The antibody Fv covered a mostly helical surface of a DUF4248 domain-containing protein from Aquimarina, where aromatic, polar and positively charged side chains lay beside short loops.

Target sequence: MSGTIGKTNKRYKAVSKTVLHQAYQCSPYTFRQWIKKINRKLGSYSGGLYTPKQVKIIIDHLGEPPLLEDVIYQSKY

Starting heavy and light chains: VH: DVKLQESGGGLVQPGGSLKLSCAASGFTLDDDQYSWVRQTPEKRLEWVAYISTGDGSTYYPDTVKGRFTISRDNAKNTLYLQMNSLKEDTAMYYCARKTLYKRYGLLMDVWGAGTTVTVSS VL: DIQMTQSPSSLSASLGGKVTITCKASQDIYKHVAWYQHKPGKGPRLLIHYADTLQPGIPSRFSGSGSGRDYSFSISNLEPEDIATYYCLQHYDPTTFGGGTKLEIK

This is the structural model for those sequences.
Amino acid sequence: MSGTIGKTNKRYKAVSKTVLHQAYQCSPYTFRQWIKKINRKLGSYSGGLYTPKQVKIIIDHLGEPPLLEDVIYQSKY
Amino acid sequence: DVKLQESGGGLVQPGGSLKLSCAASGFTLDDDQYSWVRQTPEKRLEWVAYISTGDGSTYYPDTVKGRFTISRDNAKNTLYLQMNSLKEDTAMYYCARKTLYKRYGLLMDVWGAGTTVTVSS
Amino acid sequence: DIQMTQSPSSLSASLGGKVTITCKASQDIYKHVAWYQHKPGKGPRLLIHYADTLQPGIPSRFSGSGSGRDYSFSISNLEPEDIATYYCLQHYDPTTFGGGTKLEIK
């Protein structure tokens, strides 16, 4: 069997909306539409950053972005 | 078996109004996002209305803004397009469901068969 | 808005042959391209998303490729049921269709 299904235990960074939509390689408008279903679960975006917990909620909903390294801590650095 | 079915098209004079319906079966409207897309006589496809999940925010291109209104009635499981002040709006009108594909975003993967609107003097 | 320049506007090809349709975006769209088949009397049918990923149930004779601004769609082993108009769609920011390509089979 190929191991754990679905969610990951990666250490997510606190990142801005801009970093997130760039990691997904989509426009800010498009990203806003993608996450609308989970807005209540996400709670507020304040201080210019999503918390690591909020980033995890987004990734659980959307799947891993193409530029995953922009939103996680990487051990090789 | 997931299905969308448009109705309410017809012949209308310039300046007139028409309300299109899009009935959903096999799923509930309040789980996804929806668009109205039209095909012009020149065979161009154009987005004309969009309604998001959750808060029900609506969006329109400038060509129809102020004249068209998208809405939904979740109790009837039906999407609507109110079209007013009709002019160069002759087209086949489709409703479409936007579904989230993880990693890939929102895609219009379920479409109705369309309803024809003809604006003719 | 992001412009999608689709070419050619029409094609005529033989049964069993291969055709290729292209779409060029006015900016990078990061493979956020879908391809649709449209037949009269039916709604558009999603064939390919993310430039190259086939929808379930779509025959492998349909294929897509591309990156950046330049995207291609091909049908091999053409069958009579492939007579349709084909559209590209970008969904990077908001949504723009290409002008369409009418395919006829002689």

Residues were numbered sequentially along each chain, not by an antibody scheme. All structures and binding outcomes here were computational predictions, and none came from an assay.

The heavy chain met target Q33, K36, K37 and the stretch around L62, while the light chain lay over Q25 through T30. Each variant was compared with the parent, the best design up to that point.

Light Y92→I, in CDR-L3, reduced predicted binding. The tyrosine had rested against target Q25, C26 and S27, its backbone hydrogen-bonding to S27 and T30. The variant could not be placed reliably, but isoleucine may have been a poor substitute for a flat ring.

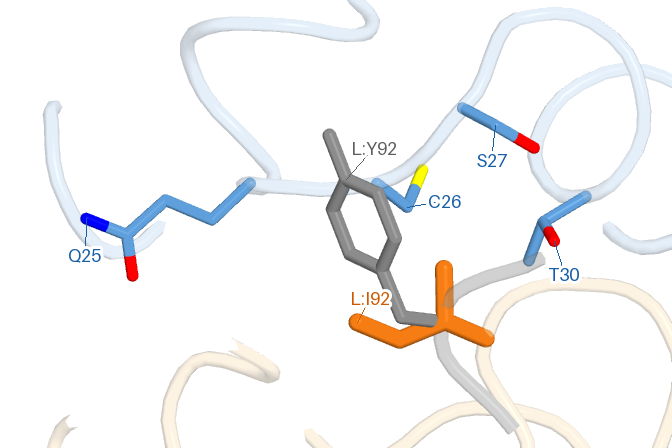
Light Y92→I beside target Q25, C26, S27 and T30, with the old side chain gray, the new one orange and the target blue. The close-ups each come from a single predicted structure, whose polar contacts are dashed; the text counts only contacts that most of the models share.

Heavy L100→I, in CDR-H3, scored below the parent. Leucine had packed against target H61 and L62, and the variant's pose was uncertain. Isoleucine is similarly hydrophobic but branches nearer the backbone, so shape probably mattered.

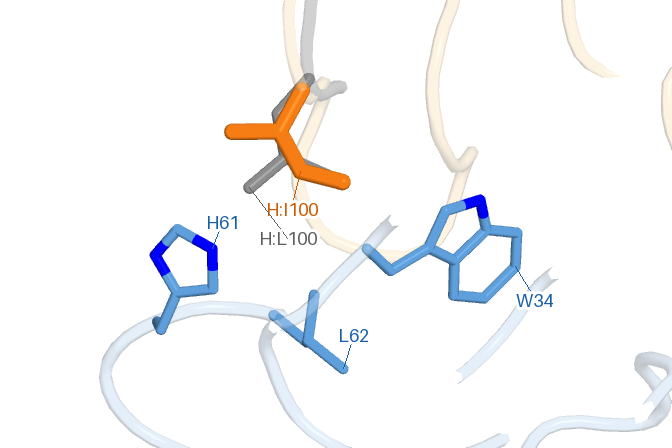
Heavy L100→I with target W34, H61 and L62.

Light H91→D improved predicted binding and was carried forward. Both residues only grazed target T30 from CDR-L3, so the contacts did not explain the gain.

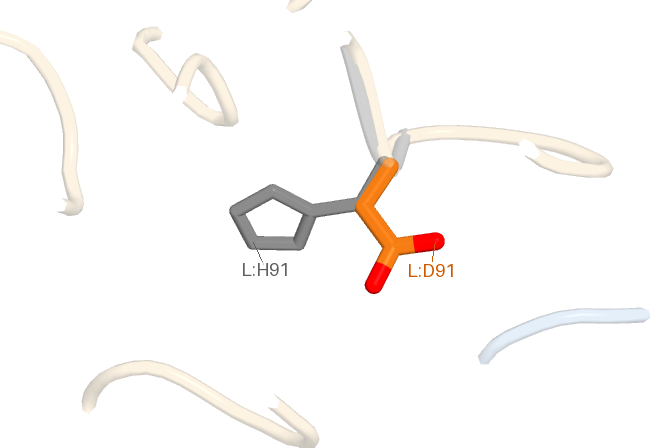
Light H91→D, with no target residue close enough to draw.

Light Y30→V/Y92→Q was expected to be a much weaker binder. It removed the aromatic rings that CDR-L1 and CDR-L3 had laid against target Q25, and no dependable pose emerged. Either loss could have been responsible.

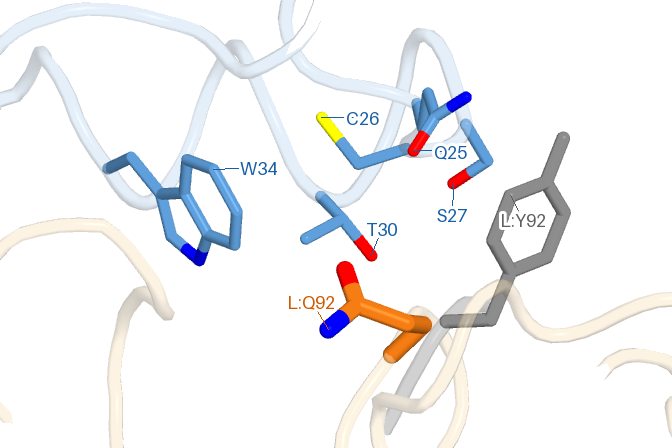
Light Y92→Q, overlaid on the parent's pose, near target Q25, C26, S27, T30 and W34.

With light Y92→F, predicted binding was essentially unchanged, and the parent stayed. Phenylalanine kept the packing on target Q25, C26 and S27 and the backbone hydrogen bonds to S27 and T30. Set beside the isoleucine result, this suggested that the ring mattered and the hydroxyl was dispensable.

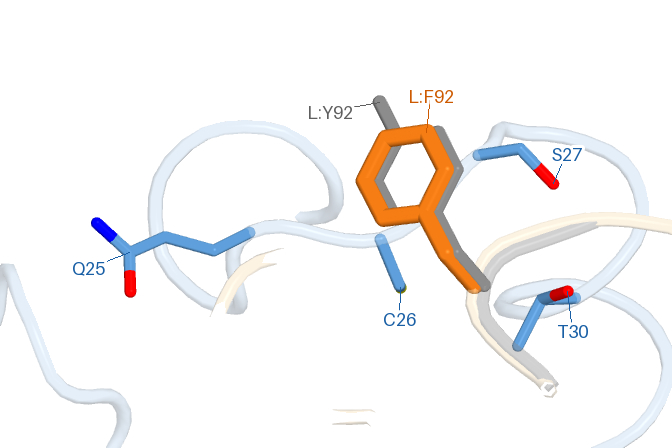
Light Y92→F against target Q25, C26, S27 and T30.

Heavy L100→T sharply reduced predicted binding. The smaller, more polar threonine gave up leucine's packing on target H61 and L62 and made no lasting contact. Across the interface, light Y92 lost its backbone-to-backbone hydrogen bond with target S27, and light D93 stopped packing there. The leucine may therefore have helped seat the whole Fv.

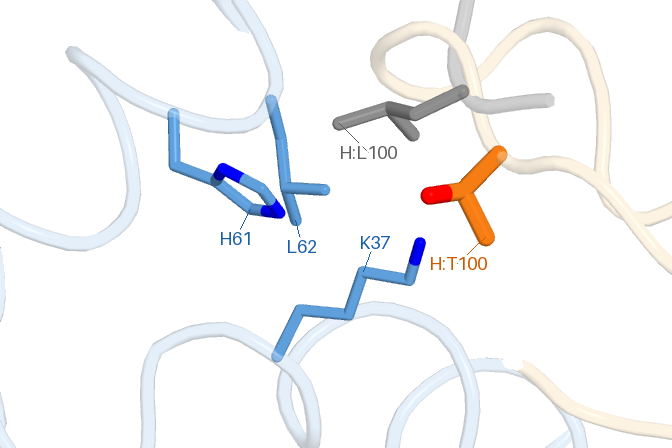
Heavy L100→T near target K37, H61 and L62.

Heavy S52→L/light Y30→P scored far below the parent. The CDR-H2 serine had sat against target K36, and the tyrosine against target Q25. Leucine might have crowded the lysine, or proline distorted CDR-L1, but the pose was too uncertain to tell.

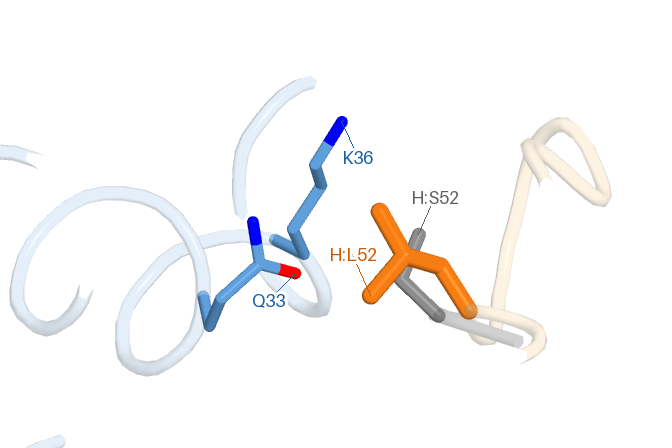
Heavy S52→L, overlaid on the parent's pose, beside target Q33 and K36.

For heavy G105→W/light P94→W, predicted binding fell. Heavy position 105, in CDR-H3, still only brushed target W34, and the CDR-L3 tryptophan packed on target Y29 as proline had. The added bulk found no new partners and may have strained either loop.

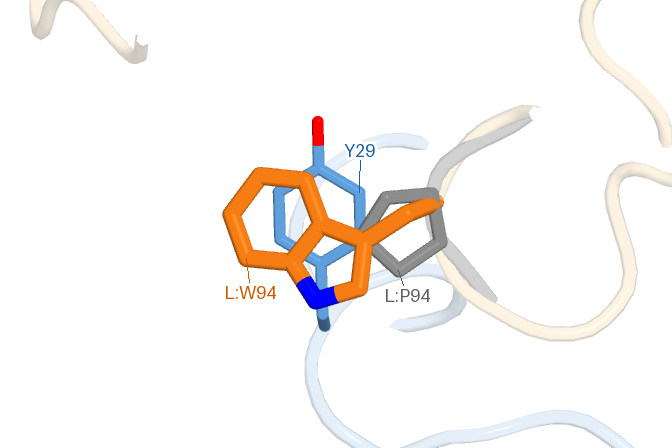
Light P94→W next to target Y29.

Heavy Y50→N/light Y30→V was expected to be a far weaker binder. In CDR-H2, heavy Y50 had both packed against and hydrogen-bonded to target Q33, which the shorter asparagine scarcely reached. Heavy S52 picked up a hydrogen bond to that glutamine, and light V30 still met target Q25. Losing the heavy-chain ring was a plausible cause, though it was not isolated.

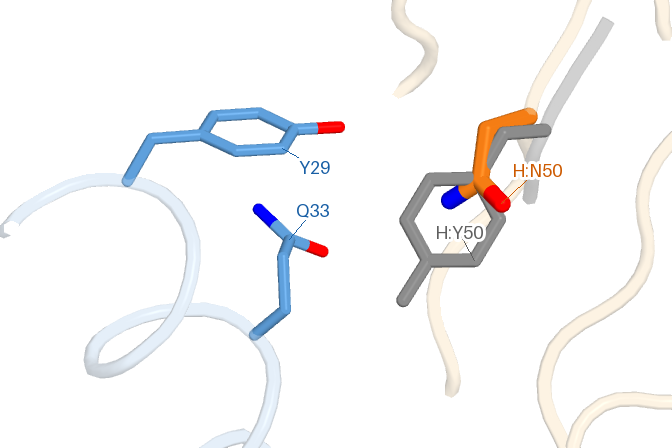
Heavy Y50→N with target Y29 and Q33.

Heavy Q33→M/K102→G/light H32→K greatly reduced predicted binding. The original residues, in CDR-H1, CDR-H3 and CDR-L1, had hydrogen-bonded to the target backbone at Q33, D60 and Q25, respectively. Heavy K102 had also packed on target L62, and light H32 on target W34. The variant had no trustworthy pose, and the mutations' effects could not be separated.

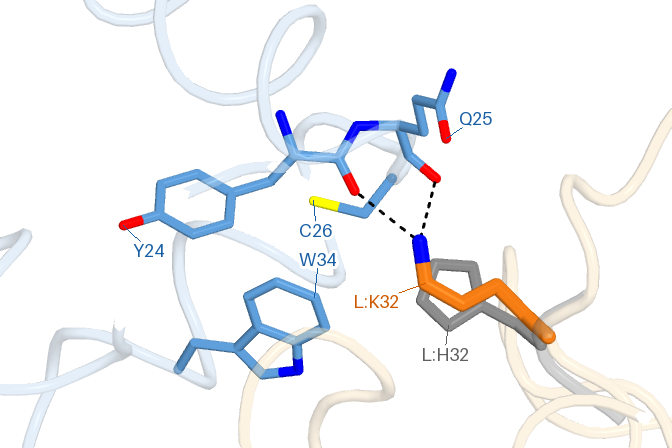
Light H32→K near target Y24, Q25, C26 and W34.

Light D52→S/T95→Y greatly improved predicted binding and became the parent. Neither position, in CDR-L2 and CDR-L3, held a steady target contact before or after, but the contacts of CDR-H3 changed. Heavy L100 traded target L62 for W34, and heavy R103 gained packing on target Y24 and P66. Hydrogen bonds from heavy Y59 to target K36 and from heavy K102 to the target D60 backbone disappeared. The pair probably acted indirectly, perhaps by resettling CDR-H3 against the target's rings.

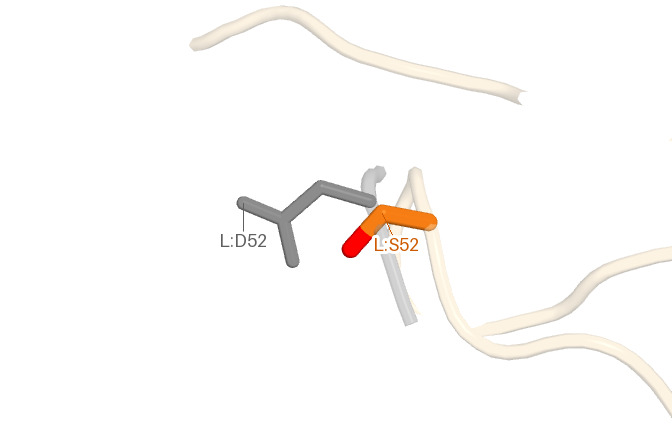
Light D52→S, with no target residue within drawing range.

Light P94→I scored below this new parent. Proline now only skimmed target S27, Y29 and T30, whereas isoleucine packed against Y29. The closer contact did not explain the decline, though proline's restraint on the loop backbone may have been useful.

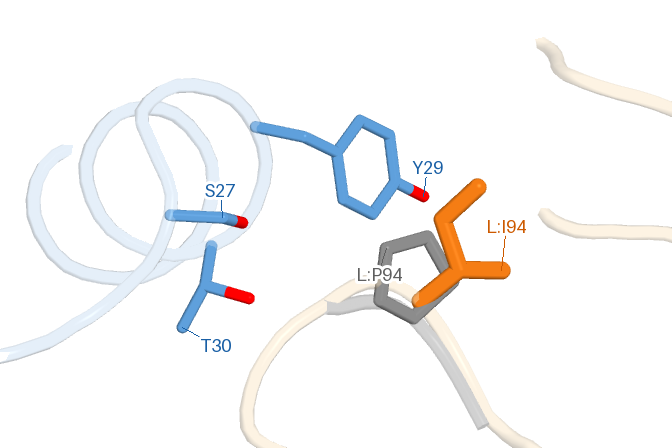
Light P94→I beside target S27, Y29 and T30.

Predicted binding also dropped with heavy Y50→N/D55→N. Heavy N50 hydrogen-bonded to target Y29 in place of tyrosine's hold on target Q33, and neutral heavy N55 lost aspartate's salt bridge to target K36. In CDR-H3, heavy R103 let go of target Y24 and the L62 and E64 backbone. New contacts from heavy L100, K102 and Y104, to target L62, D60 and Y24 respectively, apparently did not compensate.

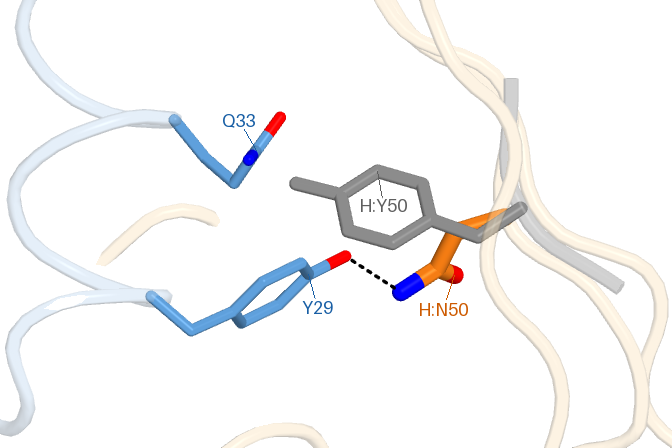
Heavy Y50→N near target Y29 and Q33.

Heavy T53→E/L100→S/K102→W scored far below the parent. The threonine had packed on target K37, the leucine on W34 and H61, and the lysine on L62. The pose was unreliable and no mutation was isolated, although a small polar serine at heavy 100 echoed the earlier threonine result.

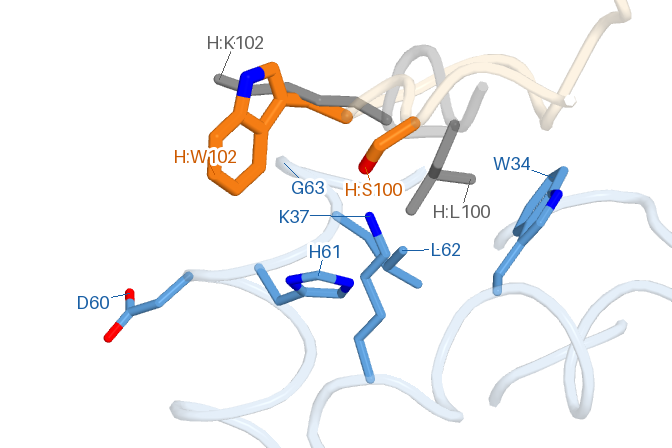
Heavy K102→W and L100→S near target W34, K37, D60, H61, L62 and G63.

Heavy L107→V was expected to be a much weaker binder. Neither side chain touched the target consistently, yet heavy L100 slipped from target W34 back to L62, and heavy R103 lost target Y24 and its hydrogen bond to the E64 backbone. Heavy K102 regained its bond to the target D60 backbone. This partly reversed the earlier rearrangement, suggesting that heavy L107 supported CDR-H3 from within.

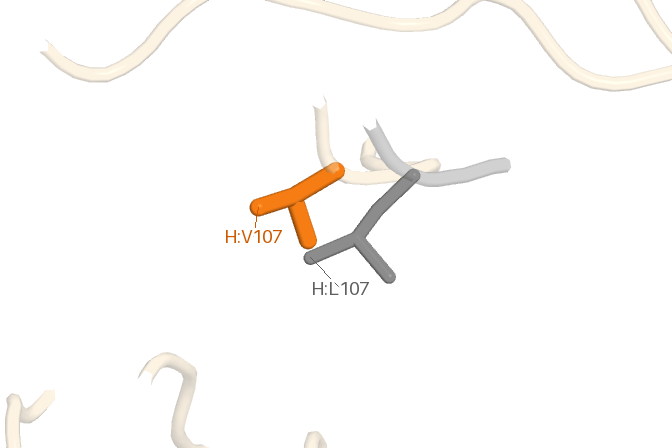
Heavy L107→V, with no target residue near enough to show.

Heavy S57→N/light Y30→R/D91→N reduced predicted binding substantially. The serine and aspartate had lain only lightly against target K36 and T30, respectively, while the tyrosine had packed on target Q25. With the variant's placement in doubt, the contacts could not identify a cause.

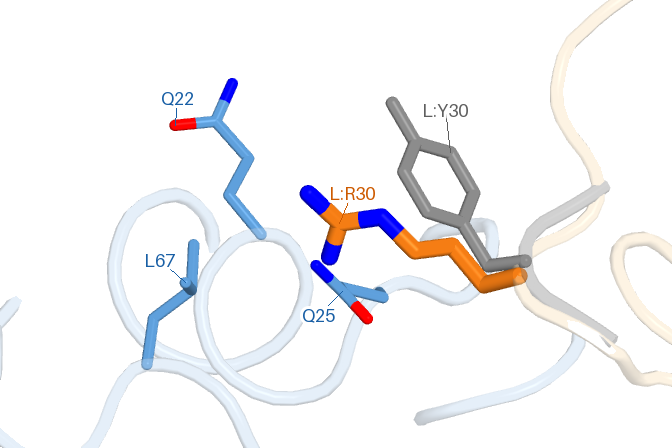
Light Y30→R, overlaid on the parent's pose, near target Q22, Q25 and L67.

Heavy T99→V/light T53→R/P94→I scored above the parent and was kept. Heavy 99, in CDR-H3, and light 53, in CDR-L2, had no steady target contact before or after. Light I94 again packed on target Y29, and heavy Q33 gained packing on target K36. Since light P94→I alone had reduced predicted binding, the gain probably depended on one or both of its companions.

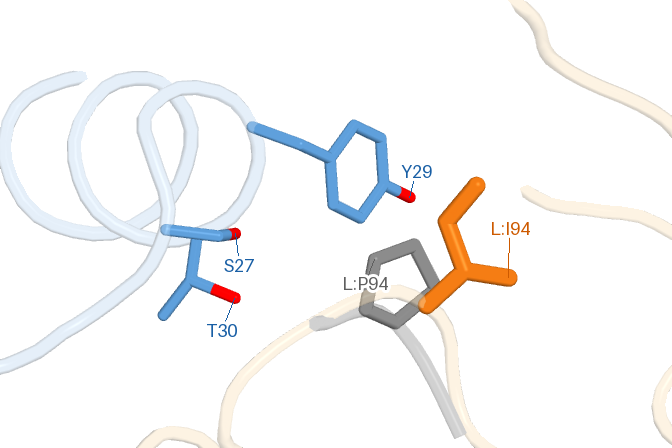
Light P94→I with target S27, Y29 and T30.

This variant was the best overall, carrying heavy T99→V and light D52→S/T53→R/H91→D/P94→I/T95→Y. It had a confidently modelled interface and was expected to be a much stronger binder than the start.

Final heavy and light chains: VH: DVKLQESGGGLVQPGGSLKLSCAASGFTLDDDQYSWVRQTPEKRLEWVAYISTGDGSTYYPDTVKGRFTISRDNAKNTLYLQMNSLKEDTAMYYCARKVLYKRYGLLMDVWGAGTTVTVSS VL: DIQMTQSPSSLSASLGGKVTITCKASQDIYKHVAWYQHKPGKGPRLLIHYASRLQPGIPSRFSGSGSGRDYSFSISNLEPEDIATYYCLQDYDIYTFGGGTKLEIK

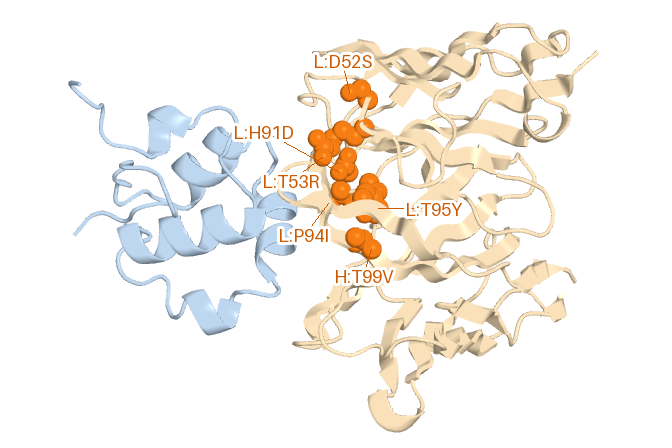
The whole final complex, with the target pale blue, the binder pale orange and side chains that differ from the start shown as orange spheres.

Taken together, the predictions favored an aromatic ring, tyrosine or phenylalanine, at light 92 over target Q25 through S27, and leucine at heavy 100 against target W34 and H61. In the best design, the long heavy R103 side chain spanned target Y24, W34 and P66, while acidic heavy D32 and D55 paired with target K37 and K36. The results also supported keeping heavy Y50 on target Q33 and light Y30 and H32 on target Q25, though these were changed only alongside other residues.

Every predicted gain included mutations with little or no direct target contact, so positions behind the interface mattered too: aspartate at light 91, leucine at heavy 107, and the combination of light S52 and Y95. The predictions argued against isoleucine or small polar residues at heavy 100, losing the ring at light 92, shortening heavy L107, and adding bulk to heavy 105 and light 94 together.